Designing a minibinder against bS18-alanine N-acetyltransferase

The target is [ribosomal protein bS18]-alanine N-acetyltransferase, a bacterial enzyme that acetylates the N-terminus of ribosomal protein bS18.

Target sequence: MEKATKYEIDYMRPVDLDEIVAIENVSFPSPWPRRIFEREIEALNSYKRVIRISGIVIAYIVTWTIHDEVHILNVAVHPDFRKIGLGEMLLRDCISLSKETGLKYAILEVRTSNIVAIKLYEKIGFRTMRLRKKYYSDNGEDAYVMMHELESYES

Starting minibinder, 91 residues: SRLRELREELRRWLRSQGDPEKERDALDLLDKYAALAGIEEDEEVPDSNPAIAAIANIVELAKETNDLDVVLEELKQLAVRAARQGAGARL

This is the structural model for those sequences.
């Protein structure tokens, strides 16, 4: 009998780093180096999660909590598992926790050309707040600043 | 090293502001930025290095404004912008 696929969100751990770096290197033109992920694992003001299948990392997210804001910095899915909702799953978990802990805003910058990510962020509740001209140094691309106002559970 | 000297100068100023949580947050942001810029703590790097210059400007901002929230906001923007240059979303 074939077992059903189960996607579980878990804390990012040091043993995950080889797999995270492998995904990072094929996902971005200027990937974060391993030492950045190592540092994030030790950080107290960082939400960092993975999704695993049979113990193998296939998606991850790293955010920073700064005062009353969560900054979504890095979300990536293994190429063979894209477009099945794993990025959305991680983002919604992050947003849910941020609301529960009383944060007021979720904030990110995104390349104006990254239509897939922009549409997903809008679906989740982000809206574009401003344009930052020539934000990305690699090609001079503009960024949208997008924000999701978070609701307090104790209103 | 130059990074170590600037970090210690900033730490002393941050401590004088009397907010241990913001002190910790600011130093964490500085360390995140330095790591993203590829500067190791014991590395000899000239003052002309753009990341060293940026950190030195934060120290000068602290002296000029003597305002913890202004310094923290500038550190936040420096570190976040650095983090966003390489990473993003690939879904």
């Amino acid at each position: 009998m074939e077992k059903a696929t189960k996607y579980e969100i878990d804390y990012m751990r040091p043993v995950d780093l080889d797999e995270i770096v492998a995904i990072e290197n094929v996902s971005f033109p200027s990937p974060w180096p391993r030492r950045i992920f190592e540092r994030e694992i030790e950080a107290l003001n960082s939400y960092k999660r993975v999704i695993r299948i049979s113990g193998i990392v296939i998606a991850y997210i790293v955010t920073w909590t700064i005062h009353d804001e969560v900054h979504i910095l890095n979300v990536a899915v293994h190429p063979d598992f894209r477009k099945i909702g794993l990025g959305e799953m991680l983002l919604r978990d992050c947003i849910s926790l941020s609301k529960e802990t009383g944060l007021k805003y979720a904030i990110l910058e995104v390349r104006t050309s990254n239509i897939v990510a922009i549409k997903l962020y809008e679906k989740i509740g982000f809206r574009t707040m401003r344009l930052r001209k020539k934000y990305y140094s690699d090609n001079g691309e503009d960024a949208y600043v997008m924000m999701h106002e978070l609701e307090s559970y104790e209103s | 090293s130059r990074l170590r000297e600037l970090r210690e100068e900033l730490r002393r100023w941050l401590r004088s502001q009397g907010d241990p949580e913001k002190e910790r947050d600011a130093l964490d942001l500085l360390d995140k930025y330095a790591a993203l810029a590829g500067i190791e703590e014991d590395e000899e790097v000239p003052d002309s290095n753009p990341a060293i210059a940026a950190i030195a400007n934060i120290v000068e901002l602290a002296k000029e404004t003597n305002d913890l929230d202004v310094v923290l906001e500038e550190l936040k923007q420096l570190a976040v912008r650095a983090a966003r240059q390489g990473a993003g979303a690939r879904l």

The site spans the target's helices, strands and loops, and includes aromatic W32, W64 and Y135 and charged R39, E40 and E109. The binder meets it with helix 2, helix 4 and a C-terminal tail. All structures and outcomes here come from computation, and none has been measured. Each design is made from the best one so far, called the template, and compared with it.

1. Is the R81→D/Q85→N design predicted to bind less well than the starting template? Result: Yes, less well. Both positions lie in helix 4. Like the arginine, D81 rests against target Y135, and it adds a hydrogen bond there and a salt bridge to target R132, but its negative charge sits near target E109. The shorter N85 still bonds to target S137 while losing the backbone of Y135. Either the repulsion or the shorter reach could be responsible.

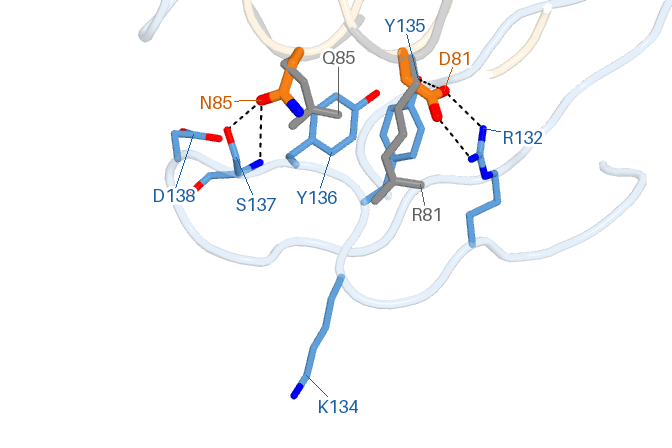
R81→D/Q85→N near target R132, Y135 and S137, with old side chains gray, new ones orange and target residues blue. Only one of the repeated predictions is pictured each time, with dashes for its possible hydrogen bonds; the text goes by what most predictions agree on, which may be fewer bonds.

2. Is D25→N/R84→K a stronger binder in the prediction? Result: Yes, stronger. In helix 4, R84 forms a salt bridge with target E109 and hydrogen bonds to the backbone of target I72 and I107. K84 bonds instead to the backbone of target L73 and E109, staying against Y135. Binder position 25, in helix 2, only grazes the target before and after. Lysine may fit these strands better, though neither substitution is tested alone. Both enter the template.

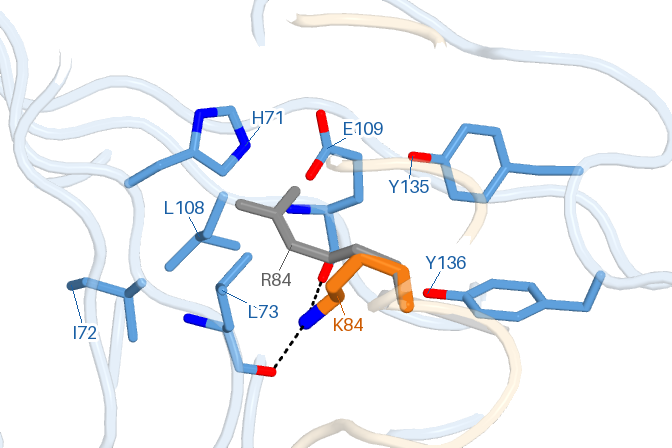
R84→K among target I72, L73, E109 and Y135.

3. True or false: A89→V/L91→P is expected to bind less tightly than the template. Result: True, less tightly. In the tail, V89 gains nonpolar contact with target V75 and Y121 but gives up alanine's backbone hydrogen bond to target N114. P91 touches target V116 and L120, losing leucine's contact with V75 and A117 and its main-chain bond to K83. Proline has a constrained backbone and no amide hydrogen, which may suit this tail poorly, but valine could share the blame.

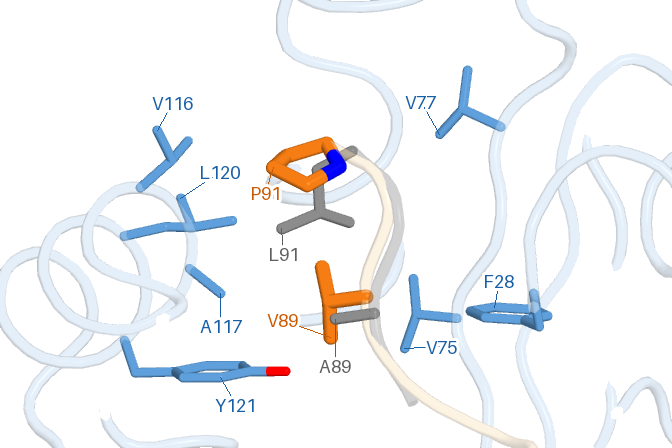
A89→V/L91→P beside target V75, V116, A117, L120 and Y121.

4. Does K84→Q bind less well than the template in the model? Result: No, about as well. Glutamine lies against target L73, E109 and Y135 as lysine does, while its hydrogen bonding moves from the backbone of L73 and E109 to that of I72. A long polar side chain seems to serve here even without a charge. The template keeps K84.

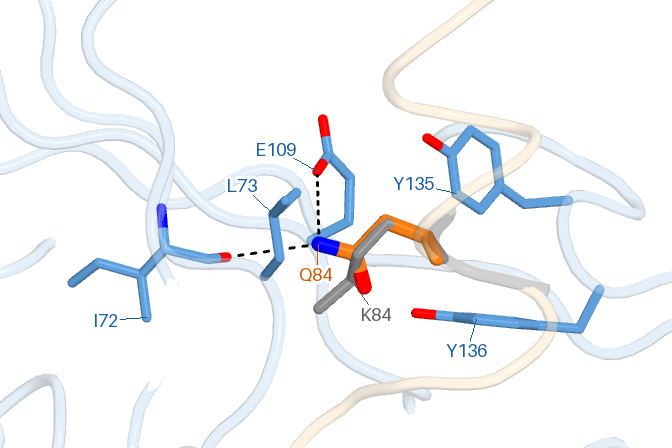
K84→Q with target I72, L73, E109 and Y135.

5. Is R90→D predicted to be a stronger binder? Result: No, a weaker one. In the tail, R90 lies along target S27, F28 and R82, hydrogen bonds to the S27 backbone, and pairs its main chain with target V75 and V77. Aspartate removes the like-charge pairing with target R82 but holds on to that residue alone, and binder K84 also loses its backbone partners. Arginine's reach apparently outweighs the charge mismatch.

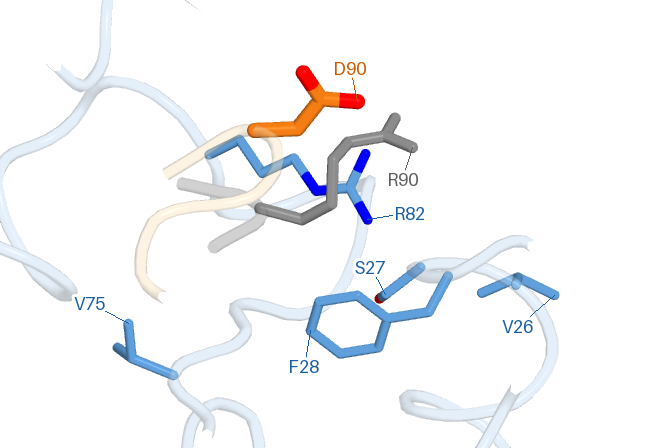
R90→D next to target S27, F28, V75 and R82.

6. True or false: R24→I has weaker computed binding than the template. Result: False; binding is roughly equal. Neither arginine nor isoleucine makes lasting contact with the target from this helix 2 position, which probably explains why such different chemistry is tolerated. R24 stays.

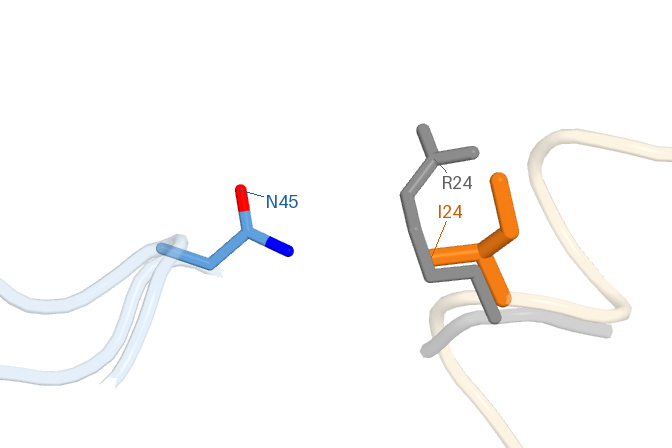
R24→I shown with target N45.

7. Is Q85→S expected to bind less well than the template? Result: Yes, far less well. Q85 hydrogen bonds to the backbone of target Y135 and S137 and to the S137 side chain, whereas serine only brushes that loop. Binder K84 and G88 also lose their bonds to target L73. Serine is polar too, so glutamine's length and amide group are probably what this position needs.

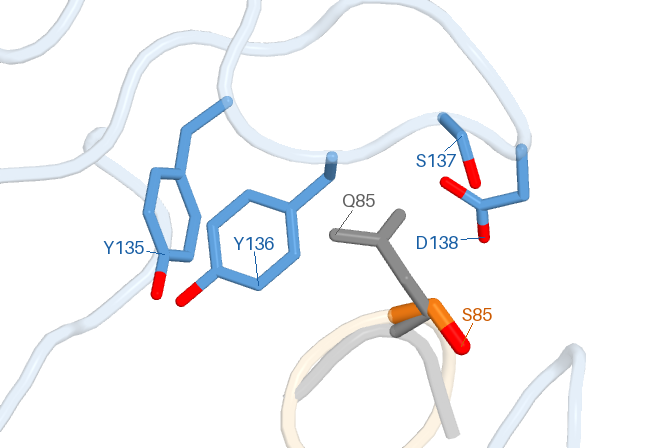
Q85→S beside target Y135, Y136 and S137.

8. Is K84→R/G86→K a stronger binder in the model? Result: No, a far weaker one. R84 bonds to the backbone of target I72 in place of L73 and E109. At the start of the tail, K86 presses against target S30 and W32, which glycine hardly meets. Binder A87 gains contacts, while L29, R81 and G88 each lose some. Replacing flexible glycine may reposition the tail, but that cannot be separated from the return to arginine.

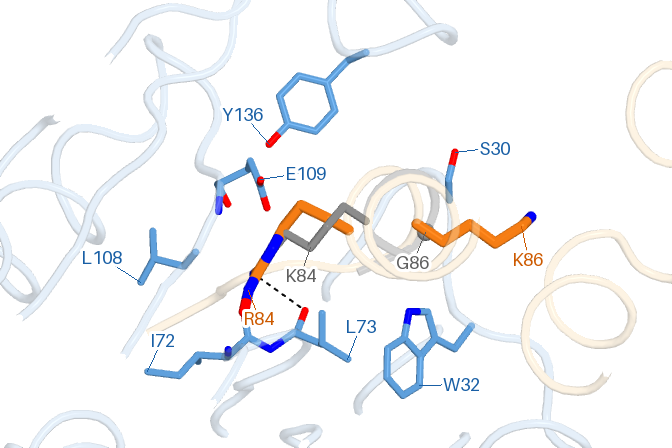
K84→R/G86→K among target S30, W32, I72 and E109.

9. True or false: K32→P is predicted to bind less tightly than the template. Result: True, far less tightly. Binder K32 reaches from helix 2 to form a salt bridge with target E40 and lean on W64. Proline touches target R39 and W64 but cannot supply the charge, and binder A35 and L36 lose some packing. Proline's tendency to disrupt helices probably adds to the cost.

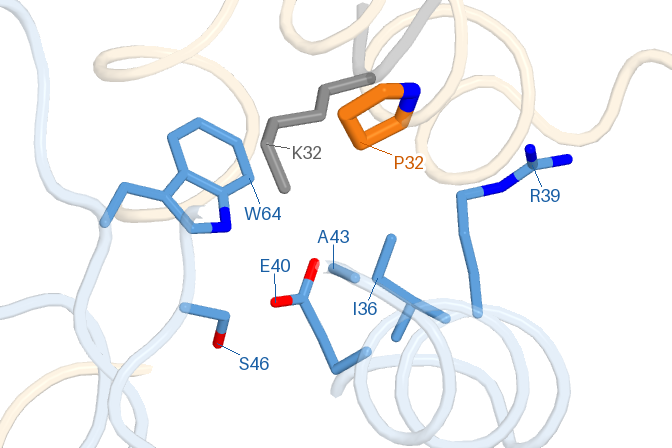
K32→P facing target R39, E40 and W64.

10. Does A83→S/K84→G bind less well in the prediction? Result: Yes, by a wide margin. In helix 4, S83 keeps alanine's backbone hydrogen bond to target W32 but parts from W64. G84 forfeits lysine's contacts with target L73, E109 and Y135, and binder Q85, A87 and G88 lose interactions too. An emptied pocket, a more flexible helix and a hydroxyl in nonpolar surroundings could all contribute.

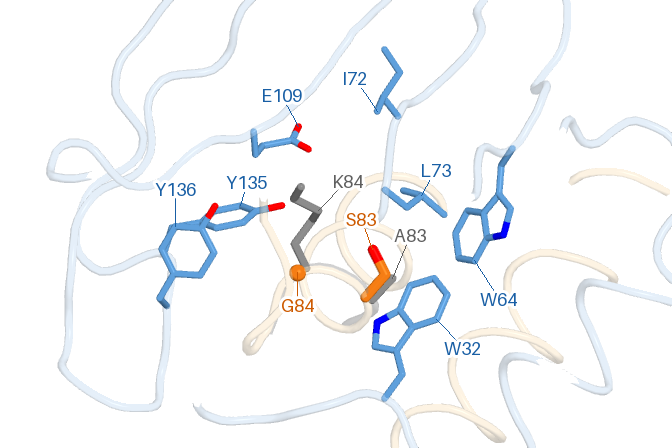
A83→S/K84→G with target W32, W64, L73 and E109.

11. Is K76→W expected to be a stronger binder? Result: Yes, stronger. Lysine at this helix 4 position touches target I66 and forms a salt bridge with E69. Tryptophan gives up the bridge and spreads over target W64, T65, I66 and H71, a patch that plausibly suits a broad ring. Helix 2 contacts shift as well: binder D31 gains a salt bridge to target R39, while binder L29 leaves target W64 and I66. W76 joins the template.

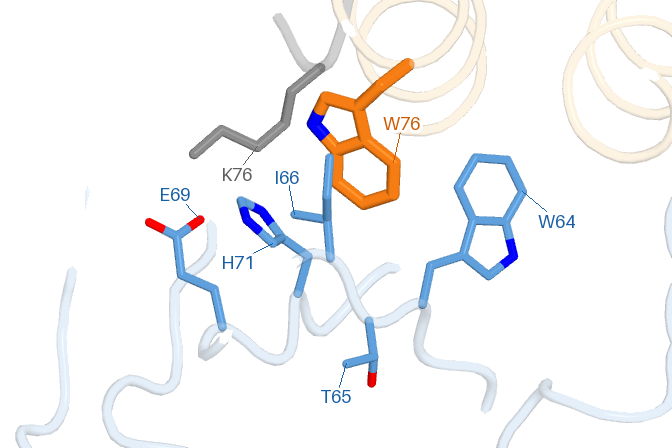
K76→W against target W64, T65, I66, E69 and H71.

12. True or false: L36→F has weaker modelled binding than the new template. Result: False; the two are about level. From helix 2, phenylalanine keeps leucine's contacts with target W32 and I36 and extends to P33. This nonpolar surface appears to accept either side chain, with no clear reward for the larger one. L36 stays.

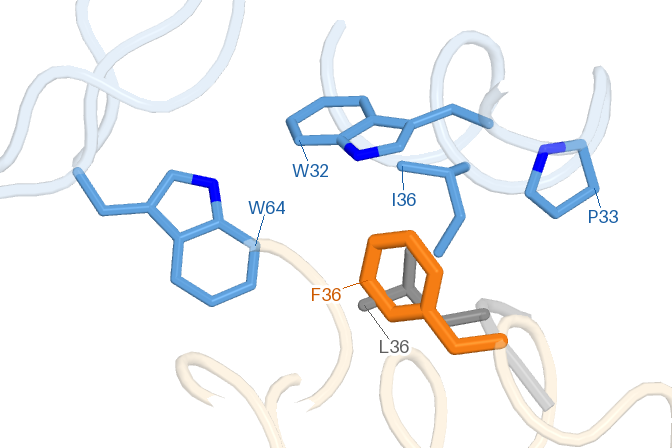
L36→F near target W32, P33 and I36.

13. Is K32→H/L36→F predicted to bind less well than the template? Result: Yes, less well. F36 again adds contact with target P33, and since it makes little difference alone, histidine is the likely cause. H32 stays against target I36 and W64 and adds R39, but offers target E40 a hydrogen bond in place of a salt bridge. Histidine is mostly uncharged at neutral pH, suggesting that positive charge matters here.

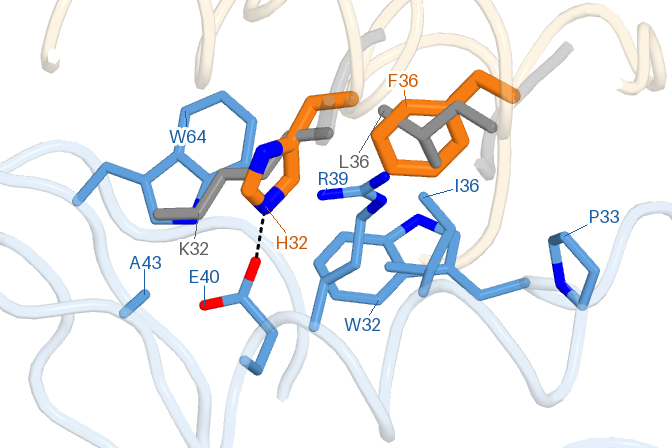
K32→H/L36→F with target W32, P33, I36, E40 and W64.

14. Is K32→R/R81→D computed to be a stronger binder? Result: No, it binds about as well. R32 preserves the salt bridge to target E40 and the packing against I36 and W64, adding a hydrogen bond to N45. Binder R81 has no stable partner in this template, whereas D81 bonds to target R132 and Y135. Losses at binder W76 and A87 may offset these gains. Neither substitution is kept.

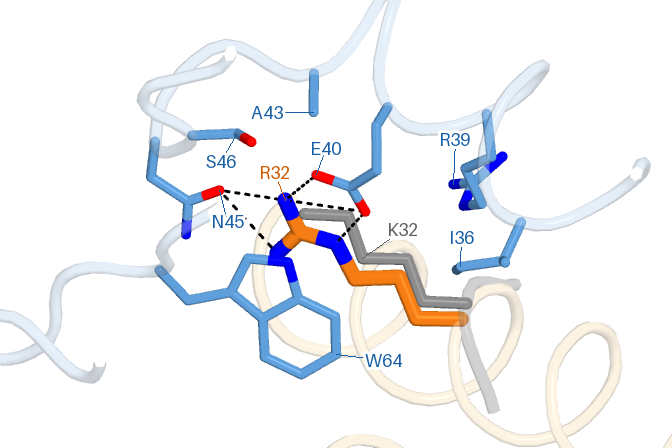
K32→R beside target I36, E40, N45 and W64.

15. True or false: G86→L is expected to bind less tightly than the template. Result: True, less tightly. Leucine settles against target S30 and W32, which glycine only skims, but neighboring binder Q85 loses its hydrogen bonds to target S137. As with lysine in design 8, a bulky side chain at the start of the tail seems to disturb more useful contacts nearby.

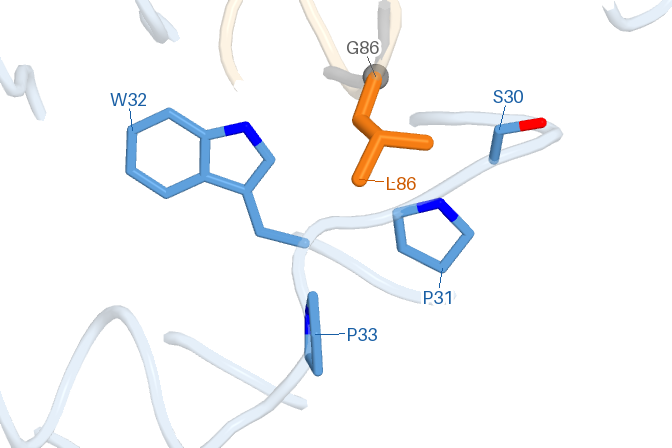
G86→L next to target S30, P31 and W32.

16. Does K32→R/W76→K bind less well in the model? Result: No, about as well. R32 holds target E40 and W64 but leaves I36. K76 trades tryptophan's broad contact for the earlier arrangement with target I66 and E69. Binder L29 returns to target W64 and I66, while binder D31 lets go of target R39. Given design 11, a drop might be anticipated, and the contacts do not explain its absence. The template is unchanged.

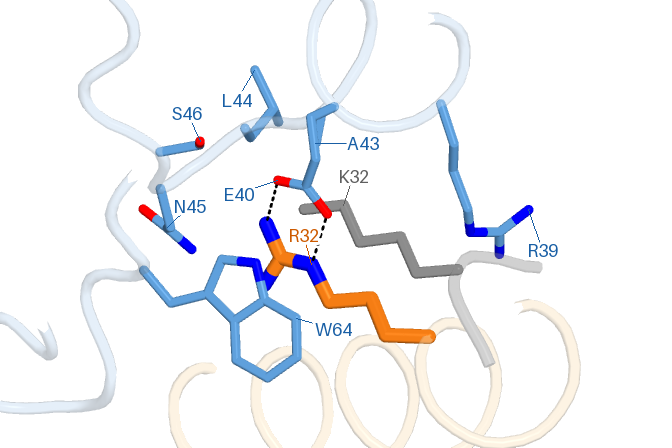
K32→R among target R39, E40 and W64.

17. Is L36→F/R81→D predicted to be a stronger binder? Result: No, it is about equal. F36 once more adds target P33 to the contacts with W32 and I36. D81 only skirts target R132 and Y135, replacing an arginine that has no firm contact. Both positions appear tolerant of these substitutions, and neither is carried forward.

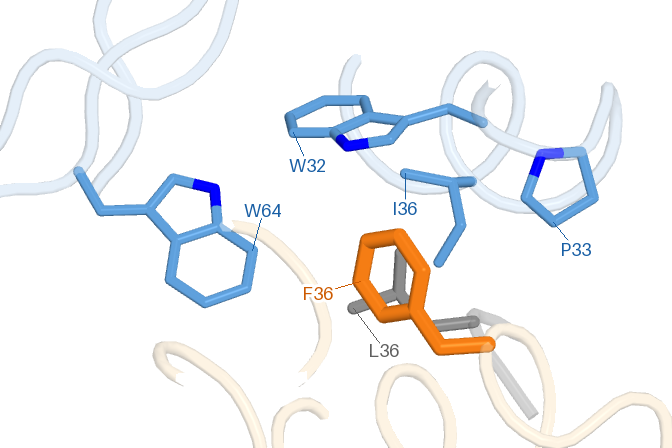
L36→F alongside target W32, P33, I36 and W64.

The best design overall is design 11, which carries D25→N/K76→W/R84→K and is predicted, with a confidently modelled interface, to bind far better than the start.

Final sequence: SRLRELREELRRWLRSQGDPEKERNALDLLDKYAALAGIEEDEEVPDSNPAIAAIANIVELAKETNDLDVVLEELWQLAVRAAKQGAGARL

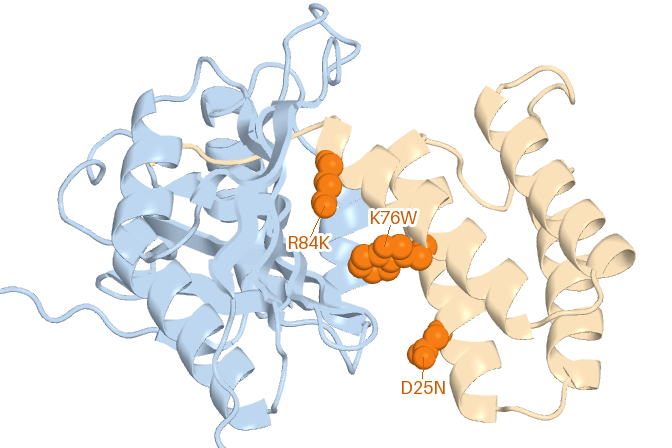
The final complex, with the target pale blue, the binder pale orange and the side chains changed from the start as orange spheres.

What does this target want from a binder? In helix 4, the predictions favor tryptophan at 76 over target W64, I66 and H71, although lysine does about as well when paired with binder R32. Small nonpolar A79, V80 and A83 also cover target W64. Position 84 suits a long polar side chain, lysine or glutamine, that reaches the backbone of the target's strands, and position 85 suits glutamine, bonded to target Y135 and S137.

In helix 2, they favor lysine or arginine at 32 opposite target E40, and leucine or phenylalanine at 36 against target W32 and I36. In the tail, they favor glycine at 86, arginine at 90, and the original A89 and L91 with their backbone hydrogen bonds. Binder positions 24 and 81 appear more forgiving.

The predictions argue against proline or histidine at 32, shorter side chains at 85, bulk at 86 and aspartate at 90, as well as the pairs A83→S/K84→G and A89→V/L91→P. Around the tail, added packing does not appear to repay the loss of established hydrogen bonds.